Side-chain swaps in a minibinder for an RNA polymerase alpha domain

The starting design is an 82-residue minibinder that lays its second helix across the target, a DNA-directed RNA polymerase subunit alpha C-terminal domain-containing protein from an unclassified Bradyrhizobium.

Target: MRVEAIQFSDETSLDQIDLPPRLRNALKIEGVETVGEVRNMADADLLSFQNLGAASVRHLRQLFGASRSDQRRKGRGGG

Starting design: SMFENLLRALNSGGRRYSPSLAAYLARRHQRGARREGISLAEVMRRAEEVRRRAGLSPHEEANFRLMMALLERMEREERRAQ

The predicted pose of the binder on its target:
């Protein structure tokens, strides 16, 4: 019941999550393997990958939550 | 074609790495090294050779320096953890 478990750990392999094939293939081409890697990259970082567009990035954020990199930048600078 | 893949990654579509992208790419190098059975030190030596042979542009050089700093830290942390 992975869809019901919104608490994916950062170590969770993307291979174990039921992703749409197009999204799974794009992540595999870019070598992205874990949920933590997705969370640690900003939206701009993911968009820099040729096989990931805005819709794909939006979908990743729905599945795994907000980017830690973008949140860190937006109001917690310096800290 | 490891050299070609590294050069392509350093070019990054003409852009400098963000810190988070650099960290991801460094970890990707670590995973590749483990898969090949080579050390991070060897990855860094090979990357230096590519840099020497290819002649990097300014933004590629910046990307290279950031990547190497991250790989060096990761290599030291692996040794200390063991």
């Amino acid at each position: 019941m992975r869809v019901e478990a919104i608490q994916f750990s950062d170590e969770t392999s993307l291979d174990q999550i039921d992703l749409p094939p197009r999204l799974r293939n794009a992540l595999k081409i870019e070598g992205v393997e874990t949920v933590g890697e997705v969370r640690n990259m900003a939206d701009a970082d993911l968009l820099s990958f040729q096989n990931l567009g805005a819709a794909s990035v939006r979908h990743l954020r729905q599945l795994f939550g907000a980017s830690r990199s973008d949140q860190r930048r937006k109001g917690r600078g310096g800290g | 074609s490891m050299f070609e893949n590294l050069l392509r990654a350093l070019n990054s579509g003409g852009r400098r790495y963000s810190p988070s992208l650099a960290a991801y790419l460094a970890r990707r190098h670590q995973r590749g090294a483990r898969r090949e059975g080579i050390s991070l030190a060897e990855v860094m030596r090979r990357a230096e050779e590519v840099r020497r042979r290819a002649g990097l542009s300014p933004h590629e050089e910046a990307n290279f320096r950031l990547m190497m700093a991250l790989l060096e830290r990761m290599e030291r942390e692996e040794r200390r953890a063991q």

The binder's Ser18 and Ser20 hydrogen-bond to target Asp45, while its Leu21 and Tyr24 rest against a patch that includes target Phe49. Farther along the helix, Arg28, Arg31 and Arg35 face the target's acidic stretch from Glu30 to Glu37. All structures and changes in binding here come from computation, not experiment. Each variant is compared with its parent, the best design so far.

What does Leu21Val do? It ranks far worse. Leucine lies against target Asp45 and Phe49, whereas the valine variant has no reliable bound arrangement. The shorter, beta-branched side chain probably cannot reach that surface.

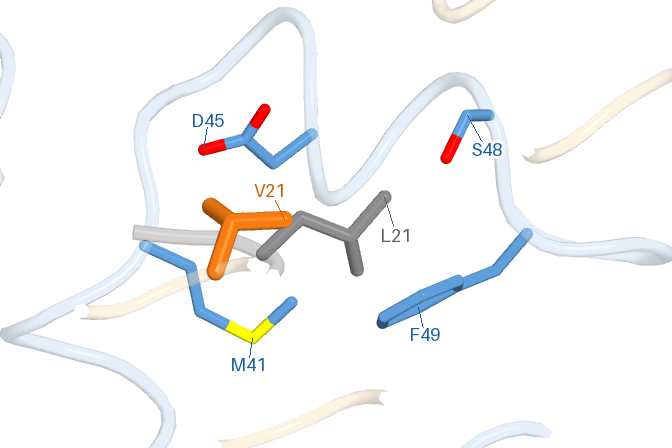
Leu21Val, with the old side chain gray, the new one orange, and target Met41, Asp45, Ser48 and Phe49 blue. Dashes in these pictures mark polar contacts in a single prediction; the text follows the consensus of the predictions, so the two can differ.

How does Tyr24Phe fare? It brings a predicted gain and becomes the parent. Hydrogen bonds to the backbone of target Glu30, Gly31 and Val32 disappear, but the ring still covers Val32, Glu37, Met41 and Phe49 and now lies against Gly31. Binder Ser20 also switches its hydrogen bond from target Asp45 to the Asn40 backbone. Perhaps the hydroxyl's bonds do not repay the cost of removing it from water.

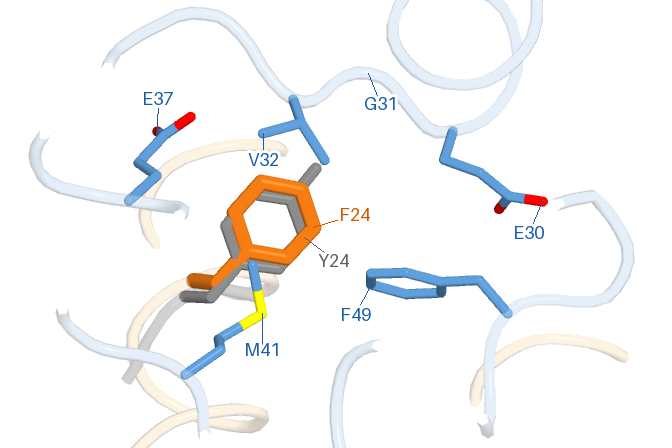
Tyr24Phe beside target Glu30, Gly31, Val32, Glu37, Met41 and Phe49.

What follows from Arg28Ser? Predicted affinity is much lower. Arginine hydrogen-bonds to the backbone of target Glu30, while serine only grazes Gly31. Binder Asn5 and Ser12 gain bonds to the backbone of target Ile29 and Ser48, and binder Ser20 returns from Asn40 to Asp45, apparently without making up the loss.

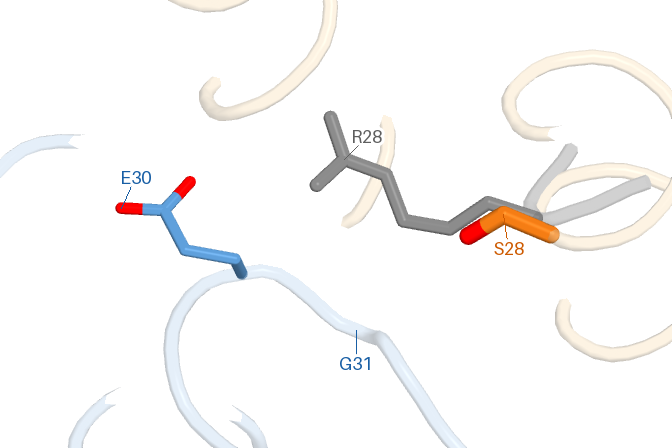
Arg28Ser near target Glu30 and Gly31.

Where does Arg31Thr rank? Far below the parent. Arginine bonds to the backbone of target Gly31 and forms salt bridges with Glu33 and Glu37. With threonine the binder cannot be placed confidently, plausibly because both reach and charge are gone.

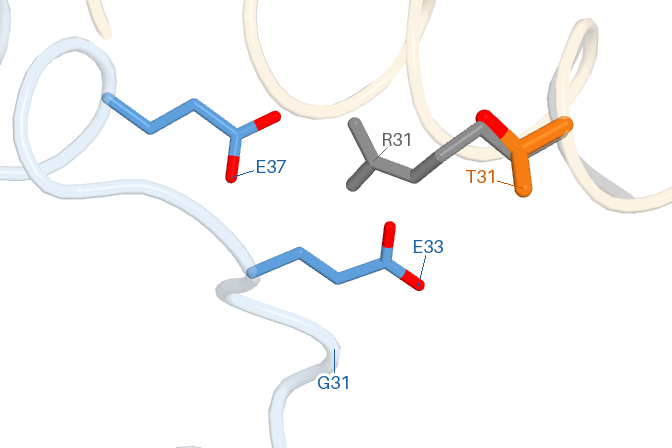
Arg31Thr laid onto the parent's pose, with target Gly31, Glu33 and Glu37.

What happens with Ser18Tyr? The predicted loss is large. This loop serine hydrogen-bonds to target Asp45, and no dependable complex emerges with tyrosine. Its hydroxyl likely sits too far out to serve the same role.

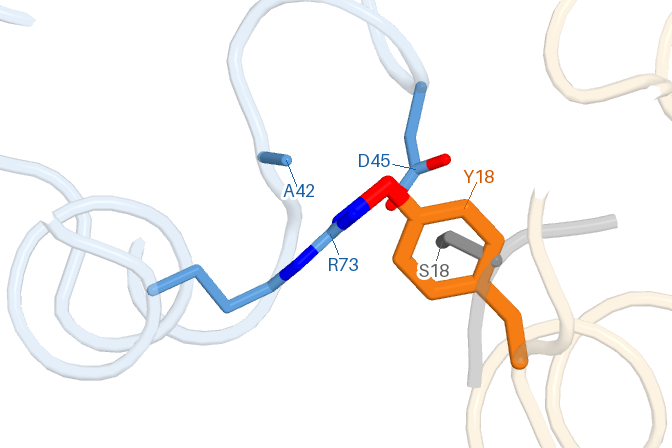
Ser18Tyr with target Ala42, Asp45 and Arg73.

How does Ser20Gln compare? It is predicted to boost binding greatly and joins Phe24 in the parent. Serine's bond to the target's Asn40 backbone is lost, but glutamine still rests on Asn40 and extends to Ser69. Elsewhere, binder Arg8 gains a hydrogen bond to target Gln50. The wider packing and the new bond may both contribute.

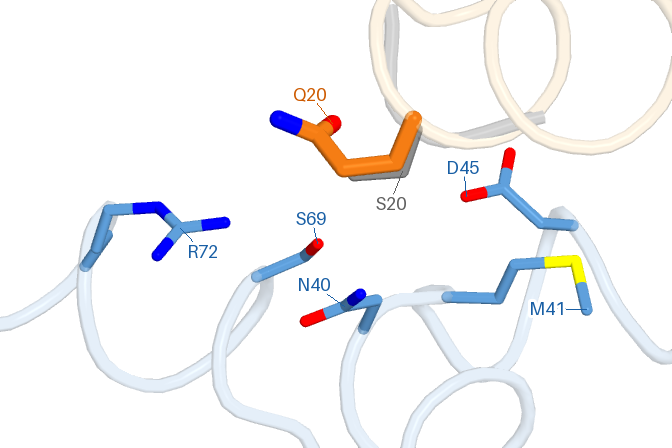
Ser20Gln among target Asn40, Met41, Asp45, Ser69 and Arg72.

What is the effect of Phe24Arg? The variant is far inferior by the score. The ring's packing around target Val32, Met41 and Phe49 gives way to an uncertain placement. Despite the acidic residues nearby, this greasy patch seems a poor home for a charge.

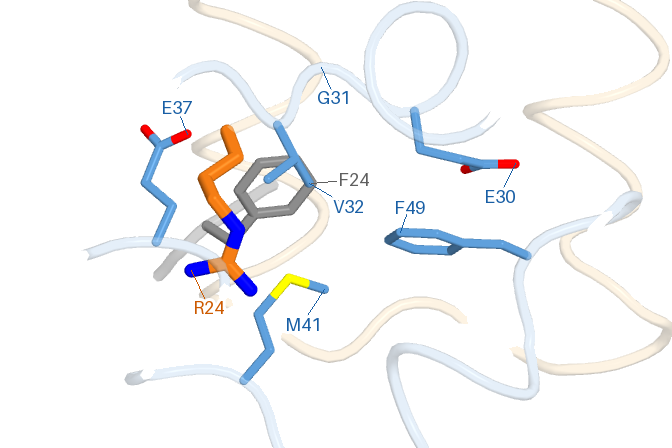
Phe24Arg facing target Val32, Glu37, Met41 and Phe49.

And Phe24His? It ranks far worse. Histidine keeps most of the packing and bonds to the backbone of target Glu30, but leaves Glu37, and binder Arg8 loses its bond to target Gln50. A smaller, more polar ring probably covers the patch less well.

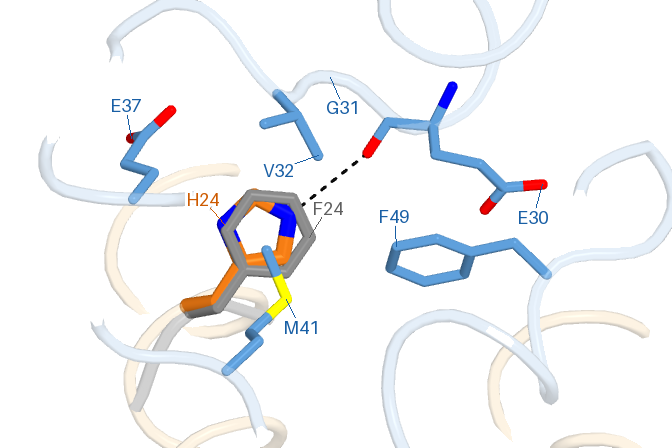
Phe24His beside target Glu30, Gly31, Val32, Met41 and Phe49.

What comes of Leu25Thr? Predicted affinity falls steeply. Leucine only brushes target Phe49, threonine makes no lasting contact, and binder Arg8 even gains a salt bridge with target Glu30. These contacts do not explain so large a drop, though threonine may weaken the helix.

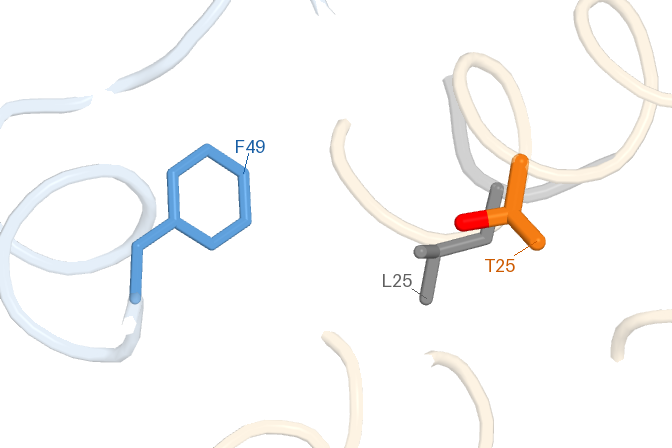
Leu25Thr near target Phe49.

How does Phe24Ile perform? It gives a large predicted loss. Phenylalanine spans target Val32, Met41 and Phe49, but isoleucine yields no trustworthy fit. Hydrophobicity alone appears insufficient without a broad, flat ring.

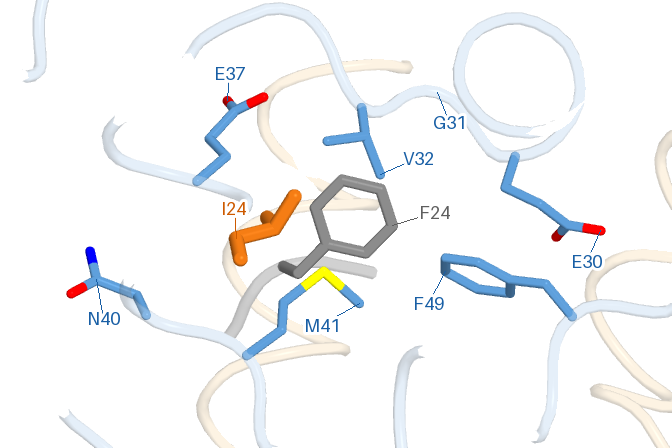
Phe24Ile with target Val32, Glu37, Asn40, Met41 and Phe49.

What about Leu21Lys? By the score, it is far inferior. Lysine retains the packing against target Asp45 and Phe49 and adds a hydrogen bond to Ser48, so the contacts offer no clear cause. Partly burying a charge may cost more than the bond returns.

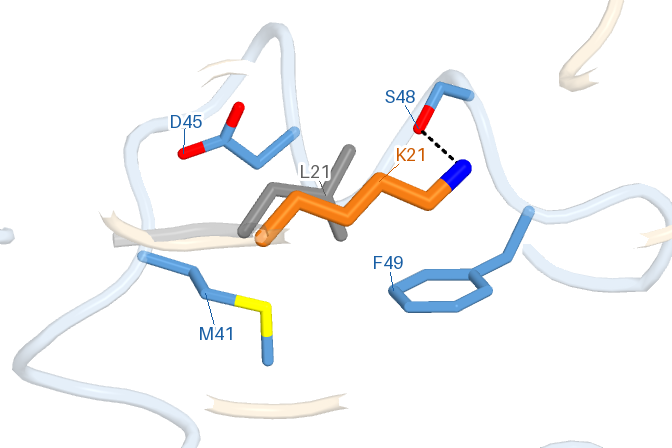
Leu21Lys against target Met41, Asp45, Ser48 and Phe49.

Does Phe24Lys change the ranking? Yes, it ranks much worse. The ring's contacts with target Val32, Met41 and Phe49 have no convincing replacement, as the binder's position becomes uncertain. Like arginine, lysine is presumably too flexible and charged for this site.

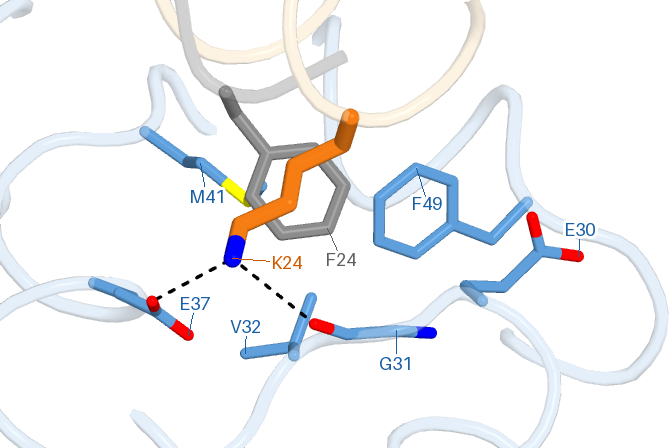
Phe24Lys facing target Val32, Glu37, Met41 and Phe49.

What does Ser12Thr do? Predicted affinity is lower. The loop serine skims target Ser48, threonine has no steady partner, and binder Arg8 loses its bond to target Gln50. The added methyl might shift the loop and the neighboring first helix.

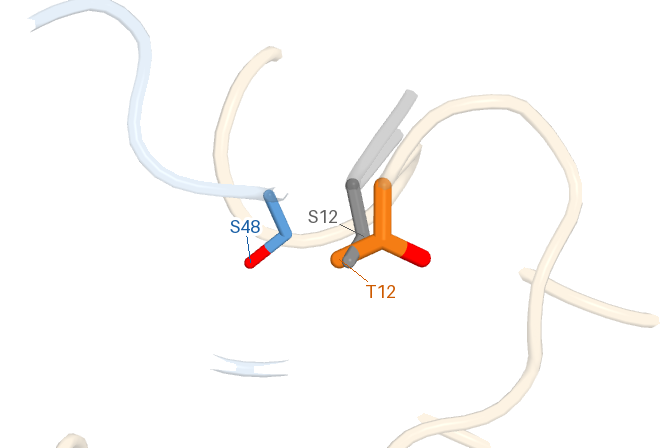
Ser12Thr near target Ser48.

How does Arg35Lys compare? It ranks about level, and the parent is kept. Arginine's salt bridge with target Glu33 goes, and lysine finds no stable contact. That bridge seems dispensable, perhaps because binder Arg31 also pairs with Glu33.

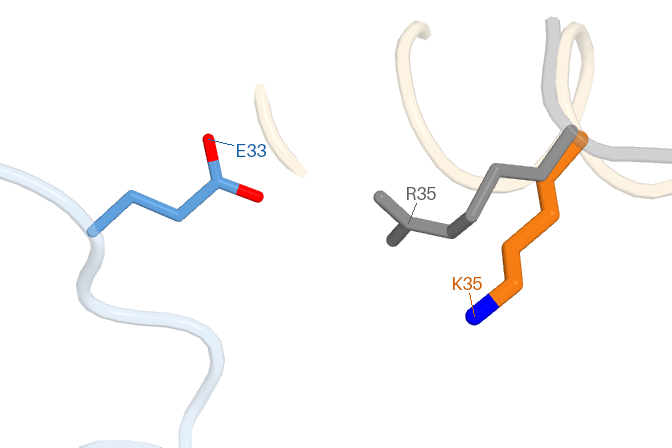
Arg35Lys beside target Glu33.

What results from Ser18Gln? It is predicted to diminish binding sharply. Glutamine could in principle replace serine's hydrogen bond to target Asp45, yet the variant has no well-defined docking. As with tyrosine, size may be the obstacle.

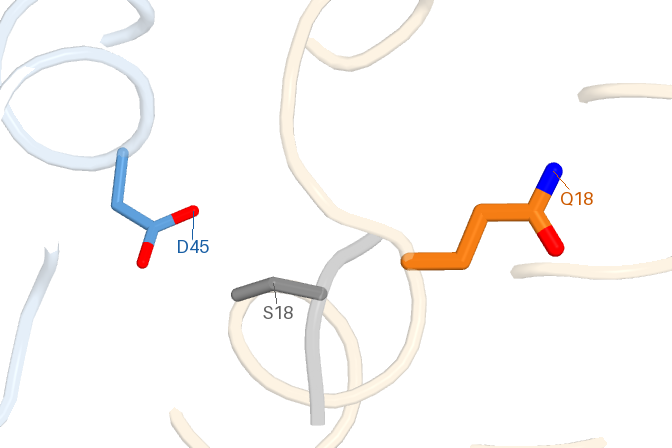
Ser18Gln overlaid on the parent's pose, with target Asp45.

Where does Arg28Glu stand? It ranks far worse. The parent's arginine bonds to the backbone of target Glu30, while the variant cannot be positioned reliably. Glutamate's side chain cannot donate that bond and is probably repelled by the acidic surroundings.

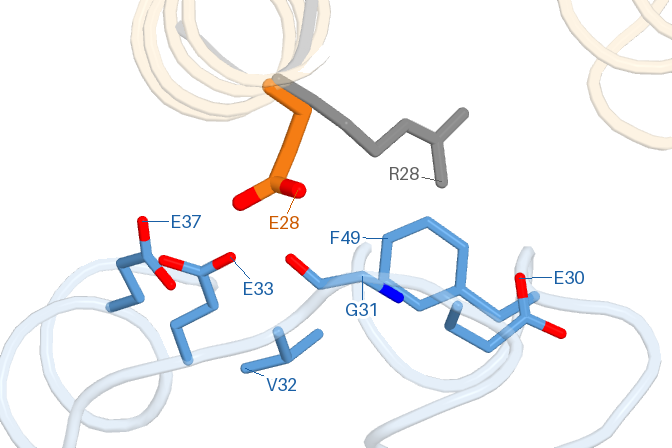
Arg28Glu laid onto the parent's pose, near target Glu30, Glu33 and Glu37.

How does Ser18Trp fare? Its predicted affinity is far lower. Trading serine and its bond to target Asp45 for a bulky indole leaves no credible complex, again suggesting that this position suits a small residue.

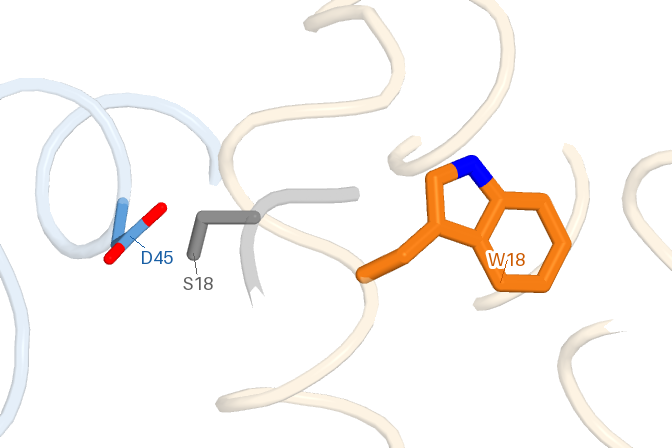
Ser18Trp overlaid on the parent's pose, beside target Asp45.

What happens with Phe24Gln? A large predicted loss follows. Without the ring against target Val32, Met41 and Phe49, the binding arrangement is unresolved. A neutral amide apparently cannot replace aromatic packing either.

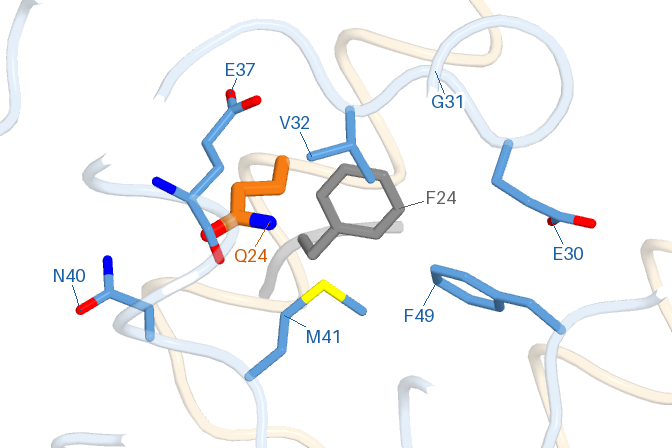
Phe24Gln among target Val32, Glu37, Asn40, Met41 and Phe49.

The best design overall carries Tyr24Phe/Ser20Gln. It ranks far better than the start, and its interface is predicted with confidence.

Final design: SMFENLLRALNSGGRRYSPQLAAFLARRHQRGARREGISLAEVMRRAEEVRRRAGLSPHEEANFRLMMALLERMEREERRAQ

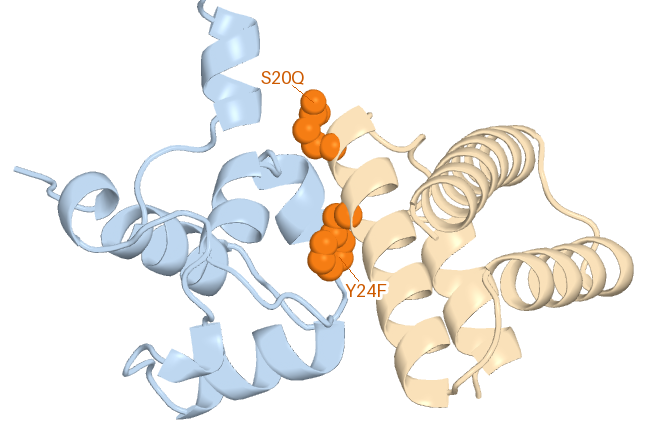
The final complex, with the target pale blue, the binder pale orange and side chains that differ from the start as orange spheres.

The predictions favor a binder whose second helix presents a hydrophobic center: phenylalanine at position 24 over target Val32, Met41 and Phe49, and leucine at 21 against Asp45 and Phe49. Binder Leu25 is worth keeping despite its faint contact. On one side, they favor a small serine at 18 for target Asp45 and a longer glutamine at 20 for target Asn40 and Ser69. On the other, they favor arginines at 28 and 31, which reach the backbone of the target's acidic loop, while position 35 tolerates lysine.

The swaps predicted to be best avoided are larger residues at 18, valine or lysine at 21, polar or non-aromatic replacements for Phe24, threonine at 12 or 25, and short or acidic side chains in place of the arginines at 28 and 31. At the center of this interface, well-fitted nonpolar packing appears to matter more than an extra hydrogen bond.